# Tuning an antibody Fv against a cyanobacterial acetyltransferase

Target, an acetyltransferase from Cyanobacteriota (possibly one domain of it): MLDQQKRLCSPEEIEQAITELERYRERIVNDLFQSARRVDVPHKTAMANIGKNPEIMRIDAKIEALQAKQSQLR

Starting Fv: VH: EVQLVQSGAEVKKPGSSVKVSCKASGGWFFLADVSWVRQAPGQGLEWMGVIDLIEAKINYAQKFQGRVTITADESTSTAYMELSSLRSEDTAVYYCARREHRLYEDDPDYWGQGTLVTVSS VL: NFMLTQPHSVSESPGKTVTISCTRSSGSITLMFVQWYQQRPGSAPTTVIYENSKRPSGVPDRFSGSIDSSSNSASLTISGLKTEDEADYYCQSLDRKNNLLVFGGGTKLTVL

A model of the two together, with the target as the first chain:
Amino acid sequence: MLDQQKRLCSPEEIEQAITELERYRERIVNDLFQSARRVDVPHKTAMANIGKNPEIMRIDAKIEALQAKQSQLR
Amino acid sequence: EVQLVQSGAEVKKPGSSVKVSCKASGGWFFLADVSWVRQAPGQGLEWMGVIDLIEAKINYAQKFQGRVTITADESTSTAYMELSSLRSEDTAVYYCARREHRLYEDDPDYWGQGTLVTVSS
Amino acid sequence: NFMLTQPHSVSESPGKTVTISCTRSSGSITLMFVQWYQQRPGSAPTTVIYENSKRPSGVPDRFSGSIDSSSNSASLTISGLKTEDEADYYCQSLDRKNNLLVFGGGTKLTVL
């Protein structure tokens, strides 16, 4: 049923949604990095943990889905 | 601001089905995760499932797998939850809850007003 | 999957401070954001804390949230207690592996 319903998205709405998700992602990355620095986690370890963070992974999946939809509308 | 308005209370017989609607206003509906949560009298909150409109994914709590169907209609900004094979223990208030993508720093999750479903003979 | 454990009830006098705990049974409390909901009798829940410690607009600053990795718990702290704070409080987090919302069992706050 979800596949059968017409989505009401313009290319402009999709582009703005991606931008807003990227801004949200940046805030979370910054928060995670600051938390790691406060407890003296090595830089490389902090970056690796950020890349595996479940919230970051969830945001990235949403961005990828929106980018695929954007390509479909071009 | 986002508002979620649910359909009215229902009285159902055991073995029947109920379909509760949740109409959203404000925000971009297709950016939302819409969860369904119920609360039996005197009990805590129990998550039933979620629809993710961006990823086109639906996940159900194992307890409700096979009895619950969650759908959405983007043209009317409305999510639906249907629970089949009703039993007396399904008597509860059913809520929809929507997670925004935090477009603004102080955007909270939003909850509908709740829909009382009573299952009795 | 994991559980979130809250005390069944807490009580305190008006003007005082109360802390409600939310302990995660497995995996780190720091993995996913913790939300807190207030539910007054007969009403839908409302968010009082999101993203561990942030307050939605309209929520008084006497509500605060925190995370403690050493005890693997989140806490909701309410200072300057008012009788209107009497409600049920639920913590919530995401089970990443199964993409499920997990709620704590709820805490009844009584303001005496």

The site is largely helical. At the start, the heavy chain (HC) covers target residues from E13 to Y24 and from R58 to L66, while the light chain (LC) meets target I28, P54 and E55. Binder residues always carry HC or LC, and numbering is sequential along each chain. All structures and binding effects here are computed predictions, not experimental findings.

## The aromatic contacts and HC CDR3

Problem 1. Does the LC F33K variant bind the target less well than the starting design?

Solution. Yes, it is predicted to bind less well. LC F33 rests against target I28 and E55, whereas the lysine variant has no reliable pose. A charged side chain probably covers the nonpolar isoleucine poorly. The starting design stays.

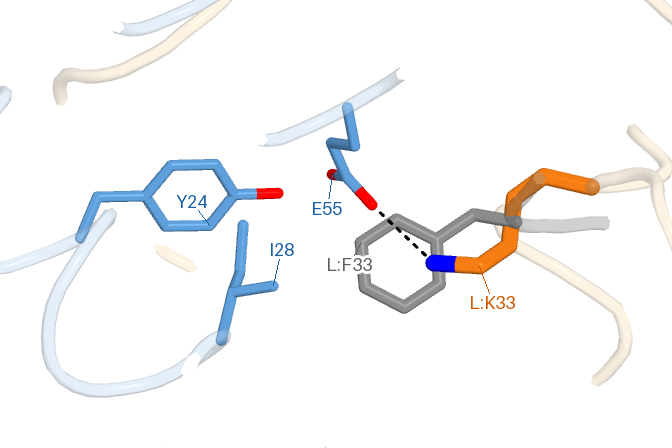
LC F33K near target Y24, I28 and E55, with the old side chain gray, the new one orange and target residues blue. Throughout, dashed lines are the polar contacts of just the one model drawn; the text goes by what most predictions agree on, which may be fewer bonds.

Problem 2. Label the HC H101Y + HC L103R variant as gain, loss or neutral for binding.

Solution. A predicted gain, and both mutations carry forward. HC H101 touches target K62; tyrosine keeps that contact, adds target L21 and Y24, and hydrogen-bonds to target R58. HC 103 goes from grazing target E20 to lying against R23, and LC L94 picks up target R58. The larger ring and its hydroxyl plausibly help, but this round isolates neither mutation.

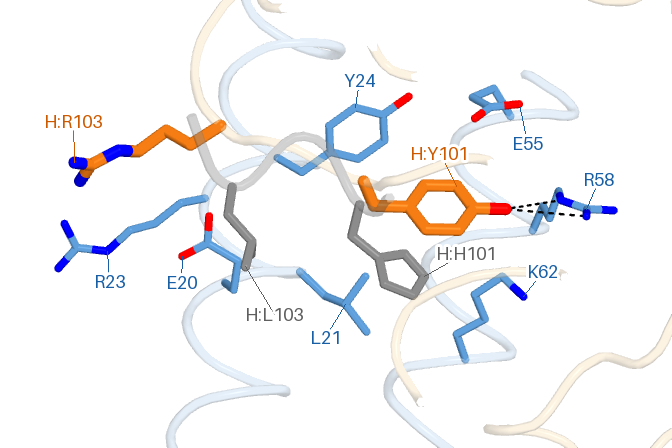
HC H101Y + HC L103R with target E20, L21, R23, Y24, R58 and K62.

## HC CDR2 and CDR1

Problem 3. How does HC E55F fare against the best design so far?

Solution. It fares far worse in the prediction and is dropped. HC E55 sits against target A61 and K62, and the variant cannot be placed with confidence. An acid likely suits the neighborhood of that lysine better than a bulky, uncharged ring.

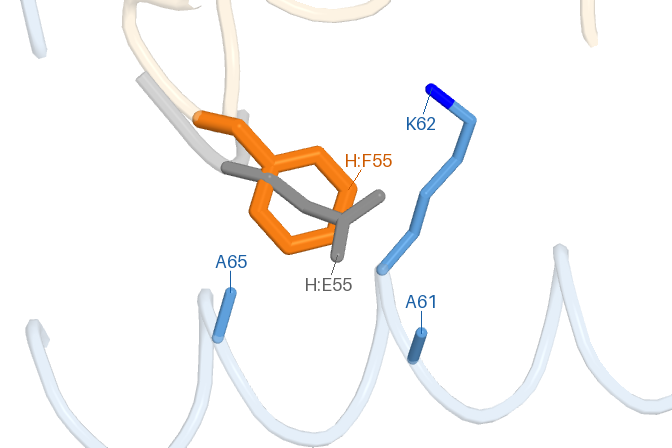
HC E55F beside target A61, K62 and A65.

Problem 4. Does HC L31F bind less well than the best design so far?

Solution. No, it is predicted to bind about as well. HC L31 touches target A17 and E20, and phenylalanine keeps only the first. LC R96 gains target M57 while HC F30 loses A17, so the changes may offset each other. Leucine stays.

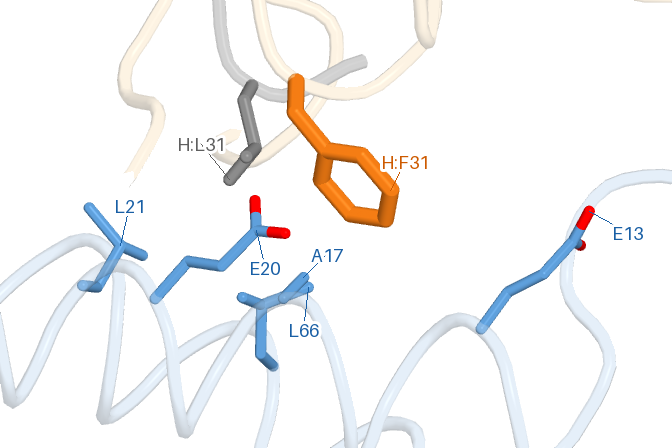
HC L31F among target E13, A17, E20, L21 and L66.

## Around target Y24

Problem 5. Is HC Y101K a gain, a loss or neutral?

Solution. A large predicted loss, so tyrosine stays. HC Y101 links target L21, Y24, R58 and K62, while lysine yields no dependable pose. It removes the ring and puts a positive charge near two basic target residues, which probably repel it.

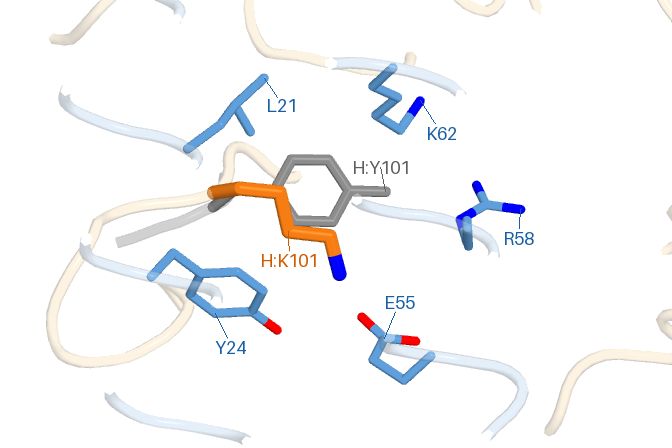
HC Y101K, laid onto the earlier design's pose, with target L21, Y24, R58 and K62.

Problem 6. Describe briefly how HC R102W + LC F33N fares.

Solution. Its modelled binding is worse, and neither mutation is kept. HC R102 skims target E20, Y24 and R27; tryptophan only skims target A17 and E20. At LC 33, firm contact with target I28 and E55 fades to a light touch on these and Y24. The pose shifts: HC L31 gains target L66, HC Y104 gains target Y24, and HC F30 loses target A17. Losing the LC ring may matter, as in round 1, but either mutation could be responsible.

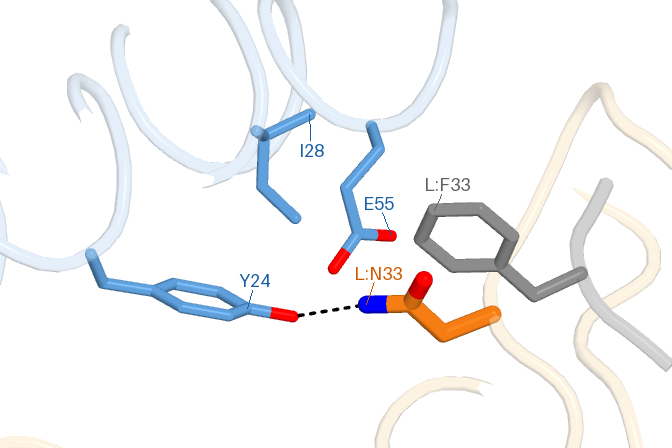
LC F33N with target Y24, I28 and E55.

## HC loops along the target helices

Problem 7. Does HC G27I weaken binding relative to the best design so far?

Solution. No, computed binding is about the same. Neither residue holds a steady target contact, so the added side chain seems to have nothing to work with. Glycine stays.

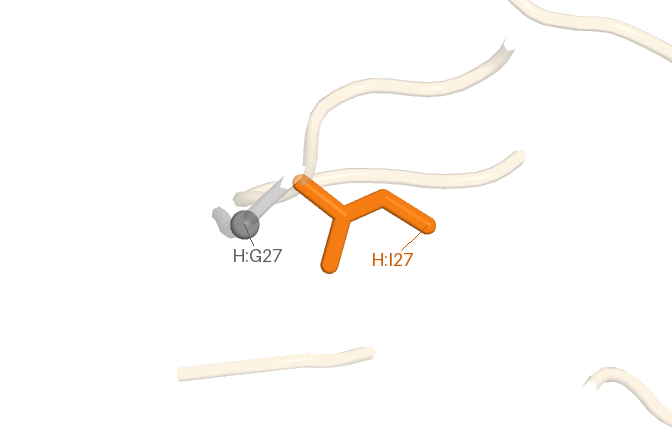
HC G27I, with no target residue close enough to draw.

Problem 8. Label HC I54V as gain, loss or neutral.

Solution. A predicted gain, carried forward. Valine keeps isoleucine's contacts with target K62 and L66 and adds A65. HC W28 gains target E20, and HC F30 gains target E13 and L66, although HC L31 loses target A17 and HC E55 no longer lies against target K62. One carbon fewer may let the loops settle more closely onto the helices.

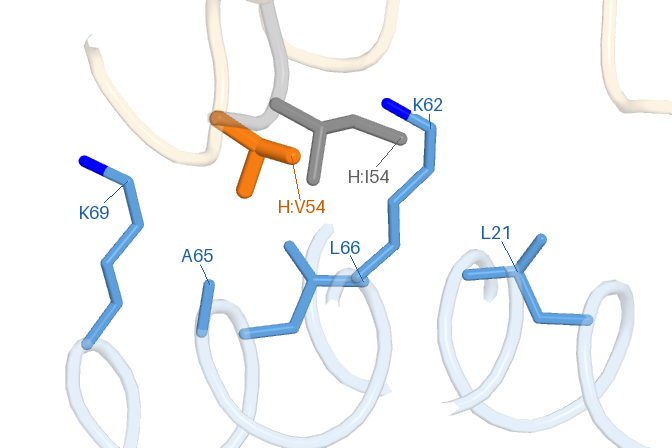
HC I54V with target L21, K62, A65, L66 and K69.

Problem 9. How does HC F30E compare with the best design so far?

Solution. It is predicted to fare worse. HC F30 spans target C9, E13, A17 and L66. Glutamate instead touches target L8 and hydrogen-bonds to its backbone, apparently too little to replace the ring's broad packing. Phenylalanine stays.

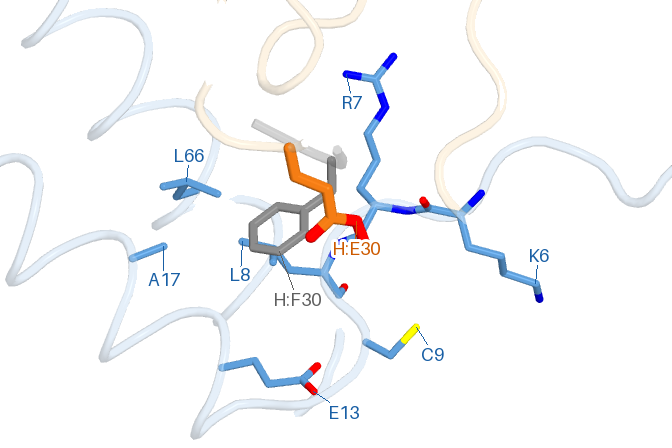
HC F30E near target L8, C9, E13, A17 and L66.

Problem 10. Does HC V54Y bind less well than the best design so far?

Solution. Yes, far less well in the prediction, and it is dropped. HC V54 nestles against target K62, A65 and L66, but no convincing pose emerges with tyrosine. The ring is probably too large for this space.

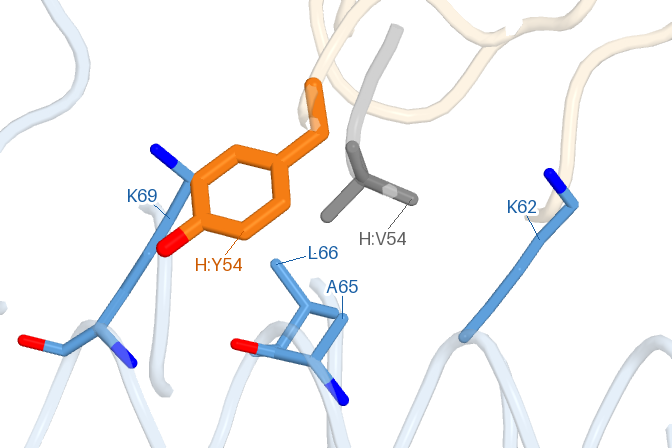
HC V54Y, laid onto the earlier design's pose, with target K62, A65, L66 and K69.

## The target helix from P54 to K69

Problem 11. Classify LC N99D as gain, loss or neutral.

Solution. Neutral, as modelled, and it is not kept. LC N99 only brushes target R58, and aspartate makes no lasting contact despite its complementary charge. Elsewhere, HC R103 gains a backbone hydrogen bond with target E20, and HC Y104 loses target R23.

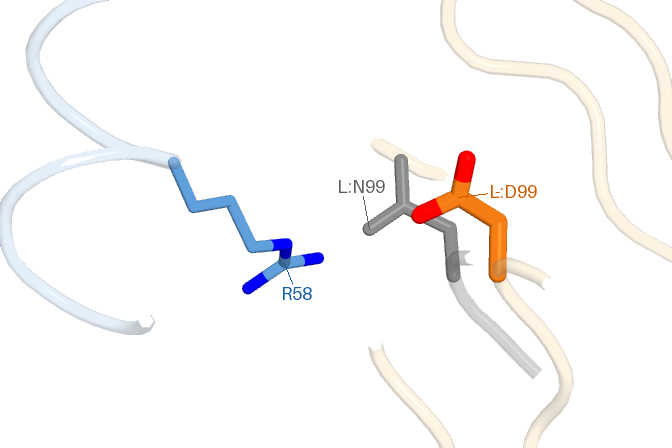
LC N99D near target R58.

Problem 12. How does HC V54E fare?

Solution. Its predicted binding is far worse, so valine stays. Where valine meets target K62, A65 and L66, glutamate gives no trustworthy pose. Although target lysines lie nearby, burying a charge against alanine and leucine is likely costly.

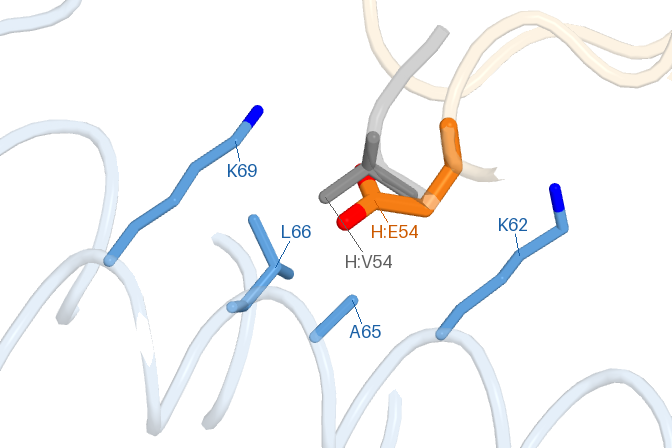
HC V54E with target K62, A65, L66 and K69.

Problem 13. Does LC M32I bind less well than the best design so far?

Solution. No, it is predicted to bind better and carries forward. Both side chains touch target P54, so the local contact does not explain the gain. Elsewhere, HC L31 adds a backbone hydrogen bond with target K62, HC V54 reaches target K69, and LC R96 reaches target M57. The stiffer, branched residue may seat the whole Fv better.

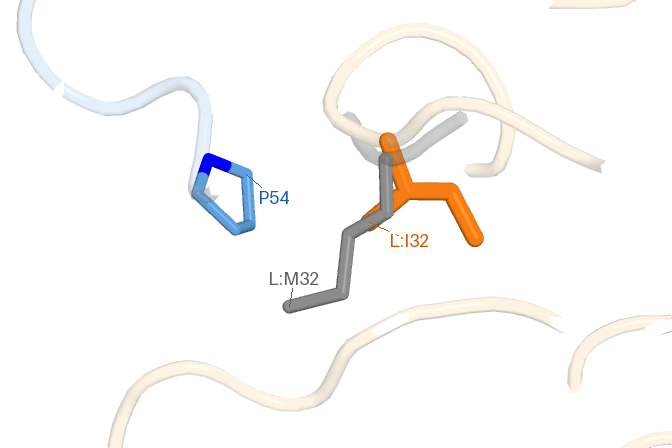
LC M32I beside target P54.

Problem 14. Label HC V54A as gain, loss or neutral.

Solution. Neutral in the prediction, and valine stays. Of target K62, A65, L66 and K69, alanine retains only K62, and LC R96 loses target M57. Being small and nonpolar seems to matter more here than making every contact.

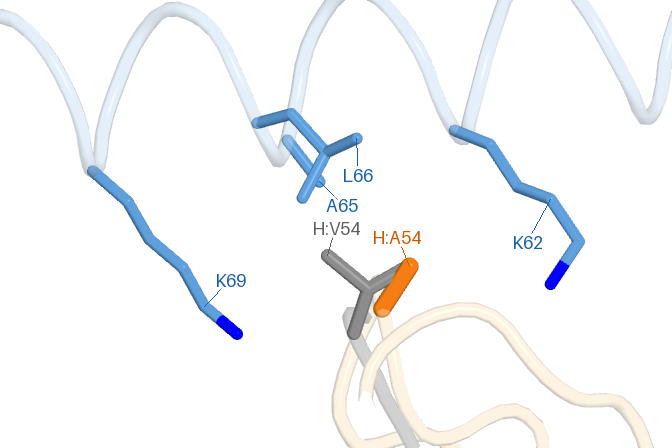
HC V54A with target K62, A65, L66 and K69.

Problem 15. How does HC D52W + HC V54W fare against the best design so far?

Solution. It is expected to bind far worse, and both mutations are dropped. HC D52 forms a salt bridge with target K62, and HC V54 fits against the same helix; the variant has no reliable placement. Lost charge pairing and crowding are both plausible causes, which this round cannot separate.

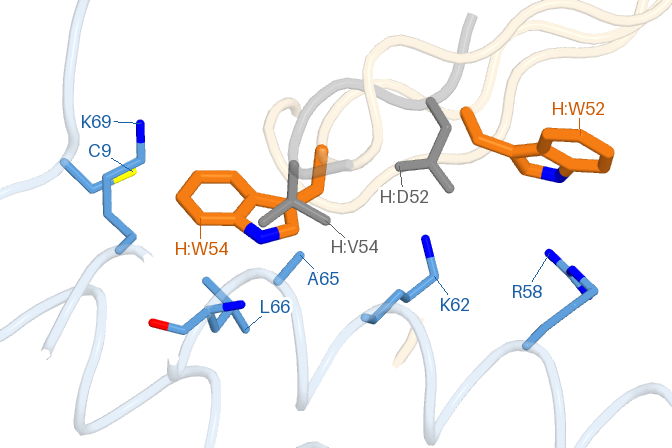
HC D52W + HC V54W with target R58, K62, A65, L66 and K69.

## The target helix from E13 to E20

Problem 16. Does HC W28F bind less well than the best design so far?

Solution. Yes, its computed binding is weaker, and tryptophan stays. HC W28 covers target Q16, A17 and E20; phenylalanine trades E20 for E13. HC F30 loses target E13, and HC L31 loses its packing and backbone hydrogen bond with target K62. HC R103 gains contact with target R23 and a backbone hydrogen bond with R27, evidently without making up the difference. The larger ring may help position the loop.

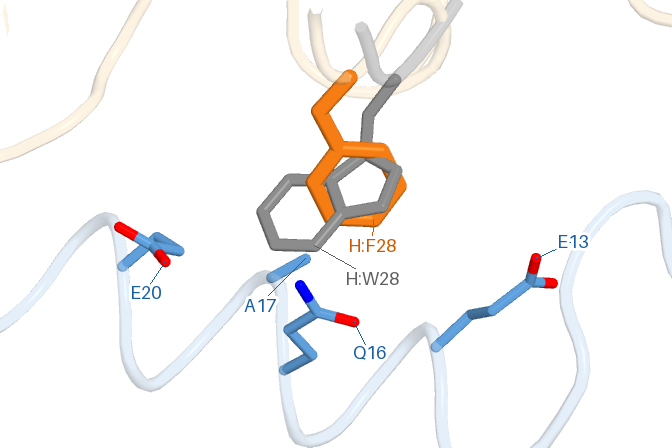
HC W28F with target E13, Q16, A17 and E20.

## What this target wants

The best design overall carries HC I54V + HC H101Y + HC L103R + LC M32I. It is predicted to bind far better than the start, with moderate confidence in its modelled interface.

Final Fv: VH: EVQLVQSGAEVKKPGSSVKVSCKASGGWFFLADVSWVRQAPGQGLEWMGVIDLVEAKINYAQKFQGRVTITADESTSTAYMELSSLRSEDTAVYYCARREYRRYEDDPDYWGQGTLVTVSS VL: NFMLTQPHSVSESPGKTVTISCTRSSGSITLIFVQWYQQRPGSAPTTVIYENSKRPSGVPDRFSGSIDSSSNSASLTISGLKTEDEADYYCQSLDRKNNLLVFGGGTKLTVL

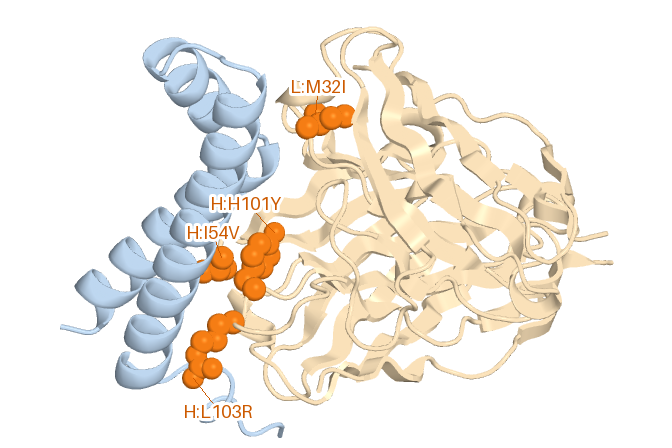
The whole final complex, with the target pale blue, the binder pale orange and side chains that differ from the start as orange spheres.

The predictions favor aromatic side chains across the helical faces: tryptophan at HC 28 over target Q16, A17 and E20, phenylalanine at HC 30 between target A17 and L66, and phenylalanine at LC 33 against target I28. They also favor tyrosine at HC 101, introduced together with HC R103, where it packs among target L21, Y24, I59 and K62 and hydrogen-bonds to R58.

Near target R58 and K62, the favored design keeps its acids: HC D33 and HC D52 form salt bridges, and HC E55 lies beside target A61. HC 54 does best with a small nonpolar residue, valine or alanine, and LC 32 does better with isoleucine than methionine against target P54.

The predictions argue against bulk or negative charge at HC 54, phenylalanine in place of HC E55, a smaller ring at HC 28, and charged replacements for the rings at HC 30, HC 101 and LC 33.